# Designing a minibinder against an SbtR-like C-terminal domain

A helical phenylalanine, contacted by both helices of the starting binder, is the landmark of this site. The target is the SbtR-like C-terminal domain-containing transcriptional regulator from the Terrabacteria group, and the binder has 73 residues. All structures and effects below are computed, and none rests on a binding measurement.

Target sequence: MLIASEGLPHAALARWVDFFVDFLVTKHGLAEVSPSNDPAFKSLHSYFLDRLVPICAQLLEAAASAGEILPDTDPTELLRGIGNLCIGAENNPRYNARRMVRLLIAGLSRQ

Starting binder: MEEEIEELIEEIISLMIFSVNDLDERIAEFFSDPNANSEDFEEIIKELKGYVKEIKSLLKKLKKLVKKMKKEE

A model of the two together, with the target as the first chain:
């Protein structure tokens, strides 16, 4: 496992989370214009989570093993929290959801 | 017009699925490579953000088509 460099695992987590936010925003935009409550669309949601949660878990474990974050961060809770921070961002130009997510990830640091 | 909308939705969904599958493969490779470094990880993220950019472009086209269809009433 490559996690020996100081700062690398936490930085990797932060970069991946930026991608995750981009992905969430895109998925939300698609849902707005697609038939709502379509069972196929809900299956797609599960498909994505089944793949993204384990990746988040790997990144969290790498950062925790390197001593960069506390070891008890739950990947599902984190992704749900990030999703909640992104709610309403499209309708409020004075709310910077990406900045708030970056603050959350920085706050996971052990110091 | 409805056919165009459905085709574009399918294209967006296909690209989203592709990007997540590509991510899954690349992350697995990254964690299994003892020589992988931060530049290798940044390259993975850069490519994935390229997919997101393309998806956003298609979504913009879709939103325009949906707006045009509603205008036709």
């Amino acid at each position: 496992m490559l996690i020996a460099s100081e700062g690398l695992p936490h930085a990797a987590l932060a970069r991946w989370v930026d991608f995750f936010v981009d992905f969430l925003v895109t998925k939300h935009g698609l849902a707005e214009v697609s038939p709502s409550n379509d069972p196929a669309f809900k299956s797609l949601h599960s498909y994505f989570l089944d793949r993204l949660v384990p990746i988040c878990a790997q990144l969290l474990e790498a950062a925790a093993s390197a001593g960069e974050i506390l070891p008890d961060t739950d990947p599902t809770e984190l992704l749900r929290g990030i999703g909640n921070l992104c709610i309403g961002a499209e309708n409020n130009p004075r709310y910077n959801a990406r900045r708030m997510v970056r603050l959350l990830i920085a706050g996971l640091s052990r110091q | 017009m409805e056919e165009e909308i459905e085709e574009l939705i399918e294209e967006i969904i296909s690209l989203m699925i592709f990007s997540v599958n590509d991510l899954d493969e690349r992350i697995a490779e990254f964690f299994s490579d003892p020589n992988a470094n931060s530049e290798d990880f940044e390259e993975i993220i850069k490519e994935l953000k390229g997919y997101v950019k393309e998806i956003k472009s298609l979504l913009k086209k879709l939103k325009k088509l949906v707006k045009k269809m509603k205008k036709e009433e």

Each step mutates the binder and compares the result with the reference, the best design up to that point.

## Step 1

With L23I, F30R and K63R, the binder is predicted to bind much worse, and the starting design remains the reference. There, binder L23 in helix 1 rests against target W16, F19 and I55, while binder F30 grazes target L2 and binder K63 meets target V33. The variant has no reliable pose. Isoleucine branches closer to the backbone than leucine and may fit this hydrophobic patch poorly, but its effect is not isolated.

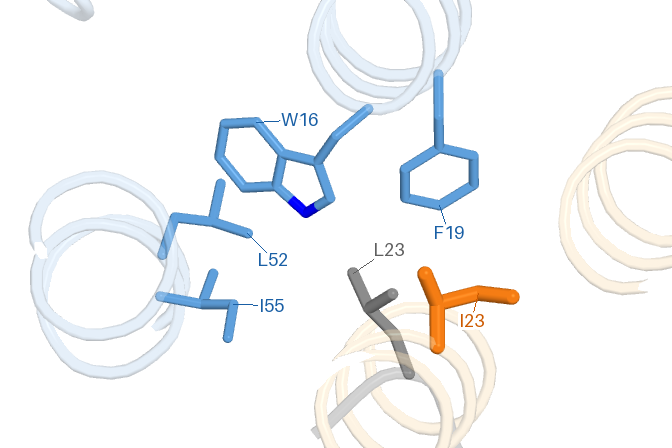
L23I near target W16, F19, L52 and I55, with the old side chain in gray, the new one in orange and target residues in blue. In every panel, a dashed line is a polar contact in that particular model; the discussion ignores those that don't recur across predictions.

## Step 2

N35K and V52I give a design that is predicted to bind better and becomes the reference. In helix 2, binder I52 keeps the valine's contacts with target F19 and D22 and also reaches target F23. Binder position 35, in the loop, loses a faint contact with target L2. The added methyl group at 52 plausibly fills space beside the aromatic rings, although the two mutations are tested only together.

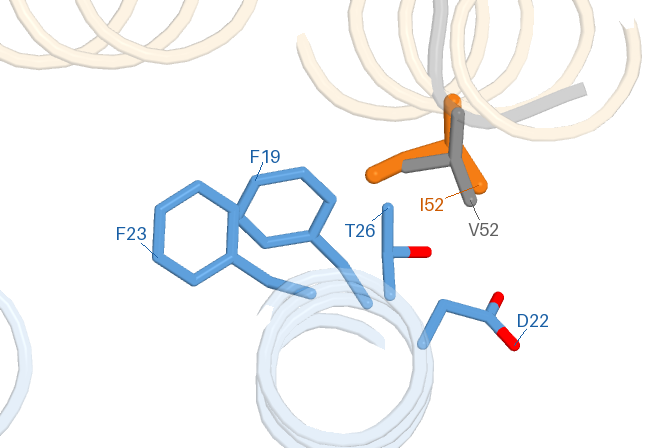
V52I with target F19, D22, F23 and T26.

## Step 3

I27M alone is predicted to bind better, so it is carried forward. Both side chains at this helix 1 position lie against target I55, and elsewhere binder F41 loses contact with target L59. The contacts do not explain the gain, though flexible methionine may settle more comfortably.

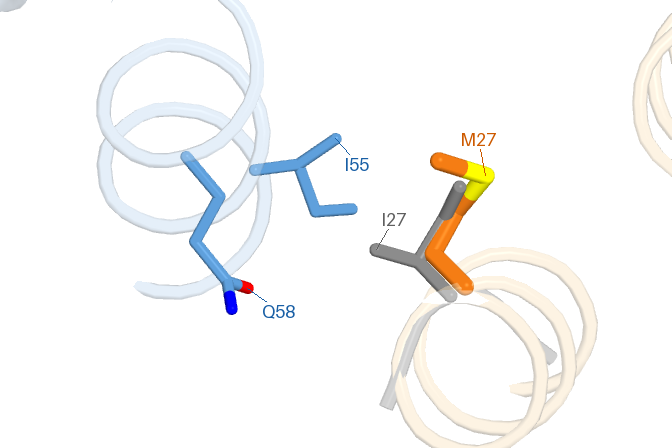
I27M with target I55 and Q58.

## Step 4

The I17V variant is predicted to bind about as well as the reference, which stays. Binder I17 in helix 1 touches target L44, Y47 and F48, whereas the shorter valine reaches only Y47. The lost packing apparently costs little.

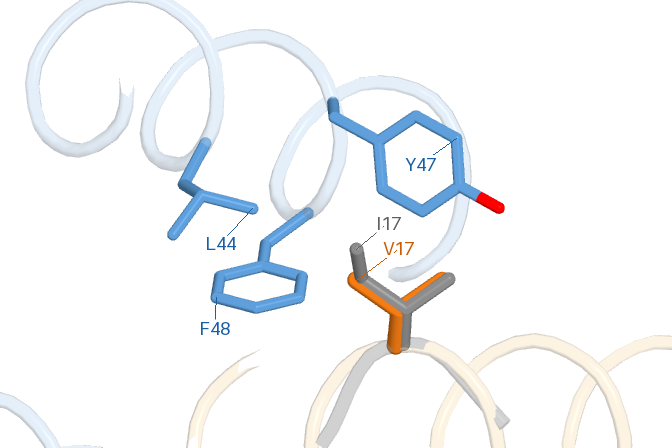
I17V with target L44, Y47 and F48.

## Step 5

Combining F31Y, L48V and I55Y yields a variant predicted to bind much worse, and it is dropped. Binder Y31 keeps target Q58 but loses target L59, perhaps because its hydroxyl suits that nonpolar neighbor poorly. Binder V48 still meets target F19, and binder Y55 adds target F23 to its contact with T26. Elsewhere, the salt bridge from binder K56 to target D22 disappears, as does the contact of binder I9 with target S34. The larger residue at 55 may push the helices out of place.

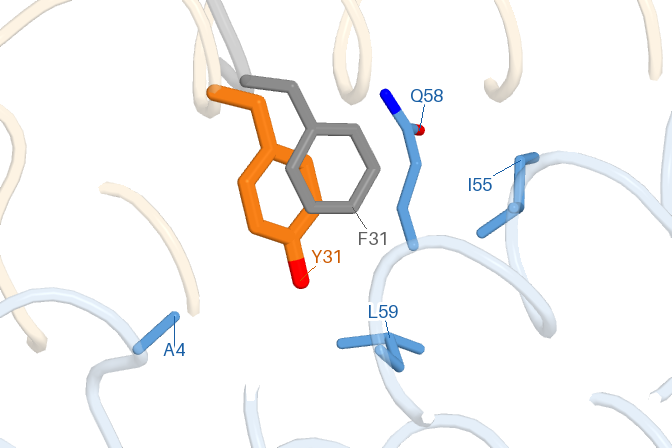
F31Y with target A4, I55, Q58 and L59.

## Step 6

V20R, L23I, D24M and I45E together are predicted to bind much worse, leaving the reference unchanged. No dependable pose emerges. In the reference, binder V20 sits among target F23, F48 and R51, so an arginine would bring positive charge to an aromatic patch that already borders one. Binder I45 lies against target R15, and binder D24 only brushes target R51 and I55. Burying a charge is a plausible problem, but L23I is also present again.

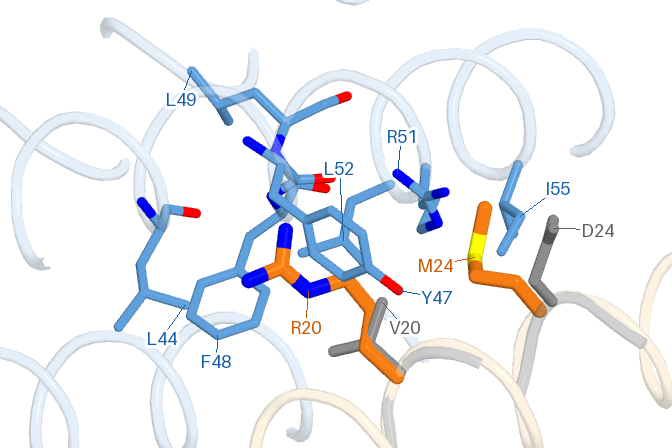
V20R and D24M, laid onto the earlier design's pose, with target L44, Y47, F48, R51, L52 and I55.

## Step 7

The set L23E, N37V, E42L and I52F is predicted to bind much worse and is not kept. The pose shifts. Binder E23 no longer holds target F19 and I55, a nonpolar surface ill suited to a carboxylate. Binder L42 cannot form the glutamate's salt bridge with target R15, and binder V37 makes no lasting contact. Binder F52 trades target D22 for T26 while keeping F19 and F23, and binder M16 and V20 both lose target F48. Several of these losses could contribute.

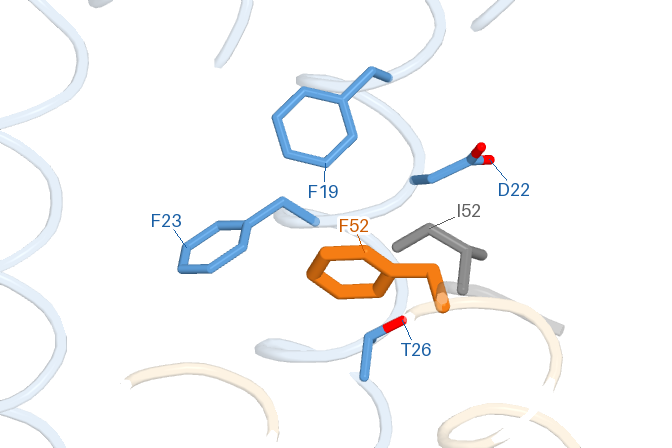
I52F with target F19, D22, F23 and T26.

## Step 8

With P34S and I55M, the design is predicted to bind worse, so the reference stands. The binder adopts a different pose, in which its residue 55 meets target F19 instead of T26. Binder S34 loses the proline's marginal contact with target M1. A looser loop or altered packing along helix 2 could each account for the move.

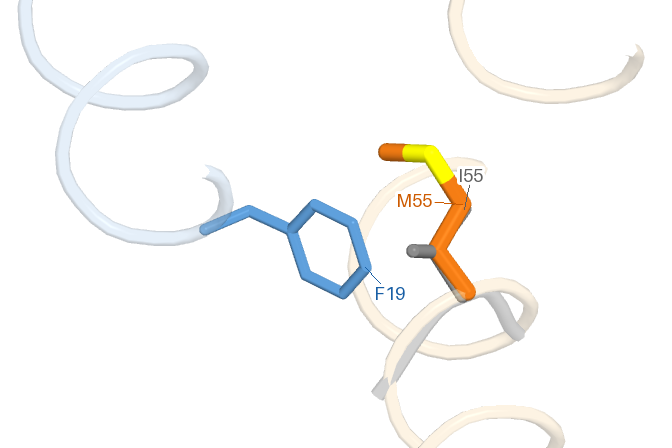
I55M with target F19, the old binder laid onto the new pose.

## Step 9

I12H paired with F31L is predicted to bind much worse and is set aside. Binder I12 lies against target L30, but the more polar histidine only skims target V33. In a different pose, binder L31 leaves target Q58 and L59 for W16, F20 and L52, with a backbone hydrogen bond to W16. Both mutations alter hydrophobic contacts toward the ends of helix 1, which may be what holds it in register.

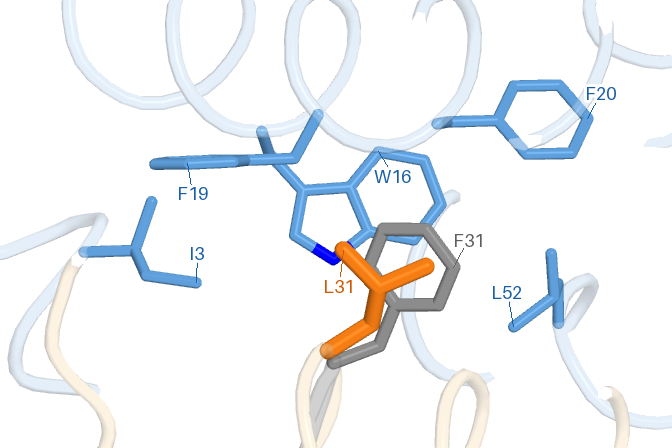
F31L with target I3, W16, F19, F20 and L52, the old binder laid onto the new pose.

## Step 10

A variant carrying D24F, I45M and L48A is predicted to bind better, and all three mutations enter the reference. Binder F24 lies against target R51 and P54, where the aspartate made only glancing contact with R51 and I55. Binder M45 extends beyond target R15 to W16 and F19, while binder A48 still touches F19. The small alanine may leave room for the methionine, though no mutation can be credited alone. Binder V20 also gains target L52.

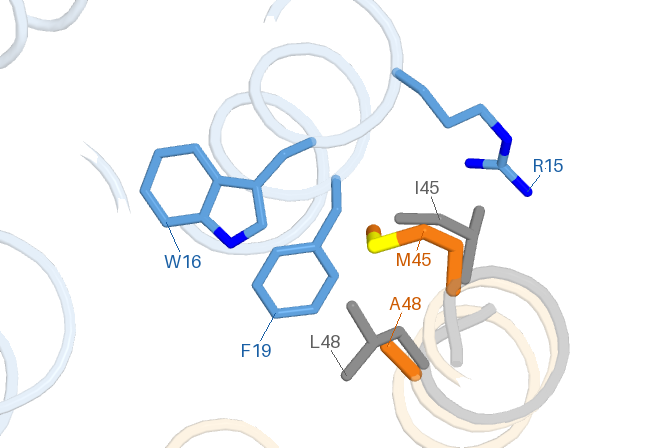
I45M and L48A with target R15, W16 and F19.

## Step 11

I9R, S19M, K46D and K56Q produce a design predicted to bind better, which takes over as the reference. Binder R9 exchanges packing against target L30 and S34 for a hydrogen bond to S34 and a salt bridge with target D38. Binder M19 reaches target F19 and F23, where serine had no stable contact. Binder D46 replaces a positive charge near target R15 with a salt bridge, and binder Q56 hydrogen-bonds to target T26, which the lysine simply rested against. Binder K63 also gains a salt bridge with target E32. Better charge pairing and fuller aromatic coverage probably both help.

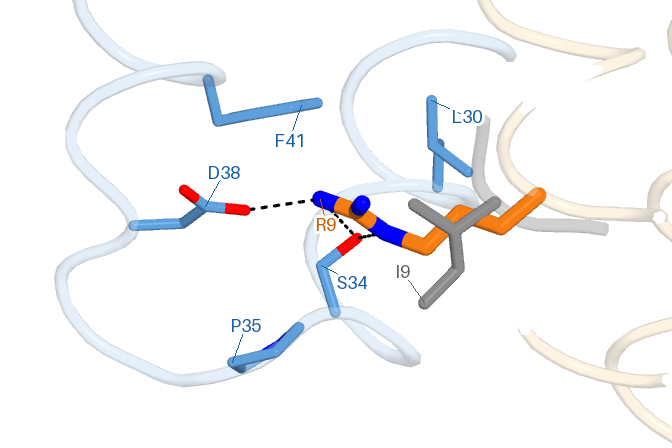
I9R with target L30, S34, P35, D38 and F41.

## Step 12

The combination of F31Q, N37L, S38L and I52R is predicted to bind much worse and is discarded. Binder R52 forms a salt bridge with target D22 but gives up target F19 and F23. Binder Q31 loses target L59 and scarcely reaches Q58. Binder L38 gains packing against target L8 and P9, while binder L37 brushes target Q58 and L59. The new contacts seem unable to repay the lost hydrophobic packing, which includes binder M19 against target F23.

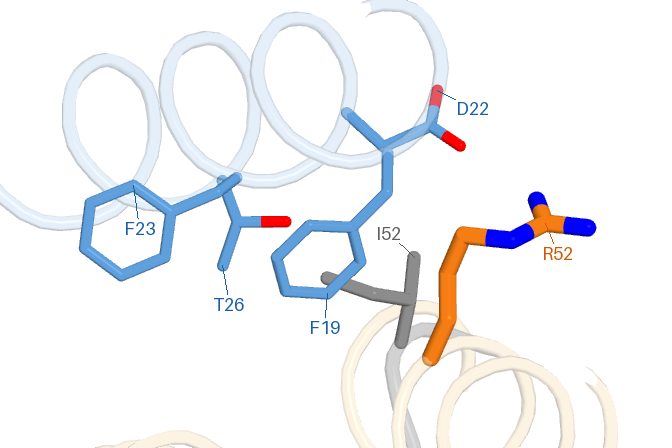
I52R with target F19, D22, F23 and T26.

## Step 13

When V20F joins L23I, the binder is predicted to bind worse, and neither is kept. Binder F20 adds target F23 to the valine's partners F48, R51 and L52. However, binder I23 loses target F19 and I55, and binder M16 and M19 lose target T26 and F23, respectively. The bulky ring may lift helix 1, or the isoleucine may fit badly, as every design containing it suggests.

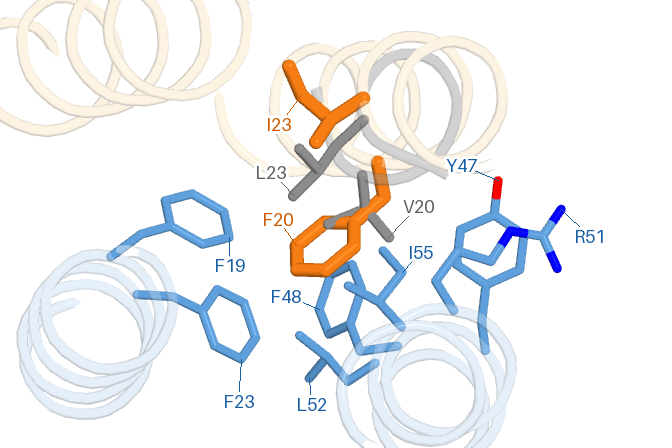
V20F and L23I with target F19, F23, F48, R51, L52 and I55.

## Step 14

M19D, N21W, L62R and V66F make a variant predicted to bind much worse, so the reference holds. Binder D19 loses target F19 and F23, whose rings offer little to a carboxylate. Binder W21 lies against target Y47, F48 and R51 but forfeits the asparagine's hydrogen bonds to Y47 and R51. Late in helix 2, binder R62 swaps packing against target V33 for a hydrogen bond to its backbone, and binder F66 moves from target V33 to P35. The mismatched chemistry at 19 is one likely contributor.

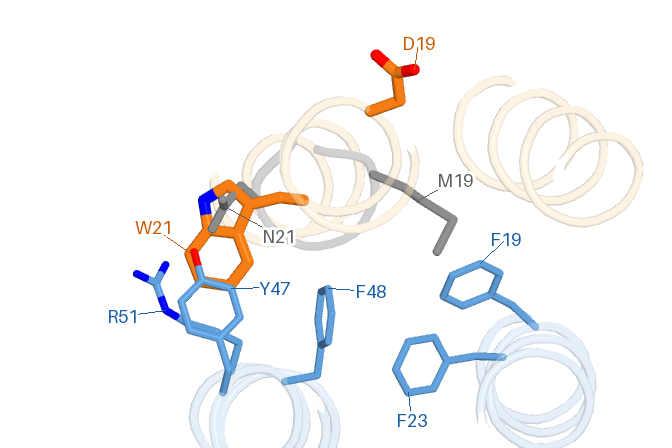
N21W and M19D with target F19, F23, Y47, F48 and R51.

## Step 15

With F30L and K63R, the design is predicted to bind about equally well, and the reference is retained. Neither residue at binder position 30 holds a contact. Binder R63 meets target V33 in place of the lysine's contact with target G29 and salt bridge with E32. Binder F24 also moves from target R51 to W16. This tolerance of K63R suggests that the trouble in step 1 lies with L23I or F30R.

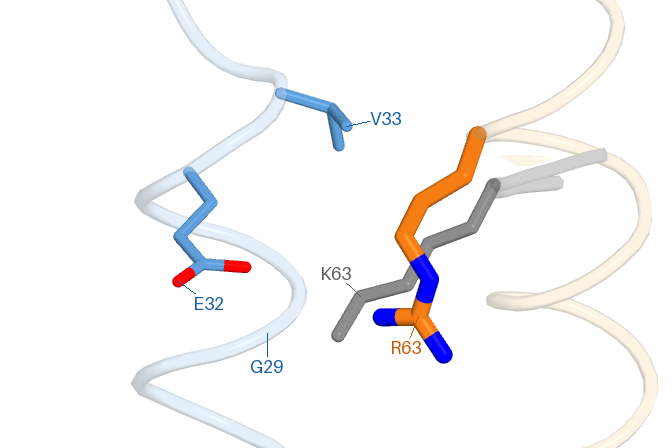
K63R with target G29, E32 and V33.

## Step 16

L23M, F24E and Q56R are predicted to bind much as the reference does, and they are not adopted. Binder M23 keeps target F19 and exchanges I55 for W16. Binder E24 loses target P54 but forms a salt bridge with R51, while binder R56 loses the hydrogen bond to target T26. Gains and losses may roughly cancel.

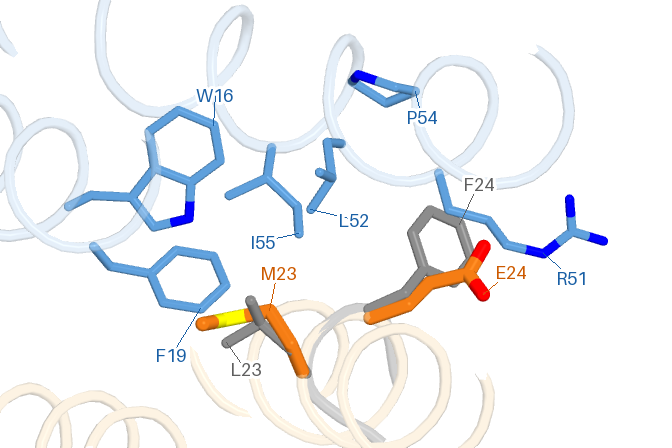
L23M and F24E with target W16, F19, R51, L52, P54 and I55.

## The best design

The step 11 design is the best overall and is predicted to bind much better than the start, with a confidently modelled interface. It carries I9R, S19M, D24F, I27M, N35K, I45M, K46D, L48A, V52I and K56Q.

Final binder: MEEEIEELREEIISLMIFMVNDLFERMAEFFSDPKANSEDFEEIMDEAKGYIKEIQSLLKKLKKLVKKMKKEE

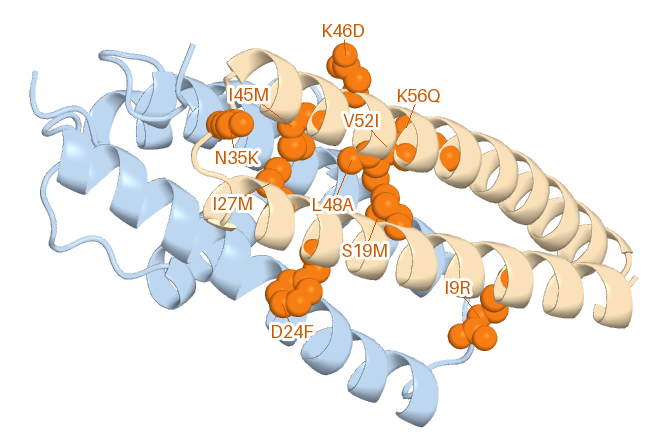
The final complex, with the target in pale blue, the binder in pale orange and side chains that differ from the start as orange spheres.

## What the target wants

The predictions favor hydrophobic coverage of target F19 and F23, supplied by binder M16, M19, L23, M45 and I52, with a small A48 alongside. Binder V20 covers target F48 and L52, M27 meets target I55, F31 meets target Q58 and L59, and I12 meets target L30. Binder position 17 tolerates valine, and 23 appears to accept methionine.

Around this core, the predictions favor matched polar partners: binder R9 for target D38, binder E42 and D46 for target R15, and binder N21 for target Y47 and R51. Binder positions 24, 56 and 63 seem more permissive.

They disfavor charges at binder positions 19, 20, 23 and 52, isoleucine at 23, aromatic bulk at 20, 52 or 55, and replacing F31. These warnings all come from combined mutations, so each is an inference about an individual position.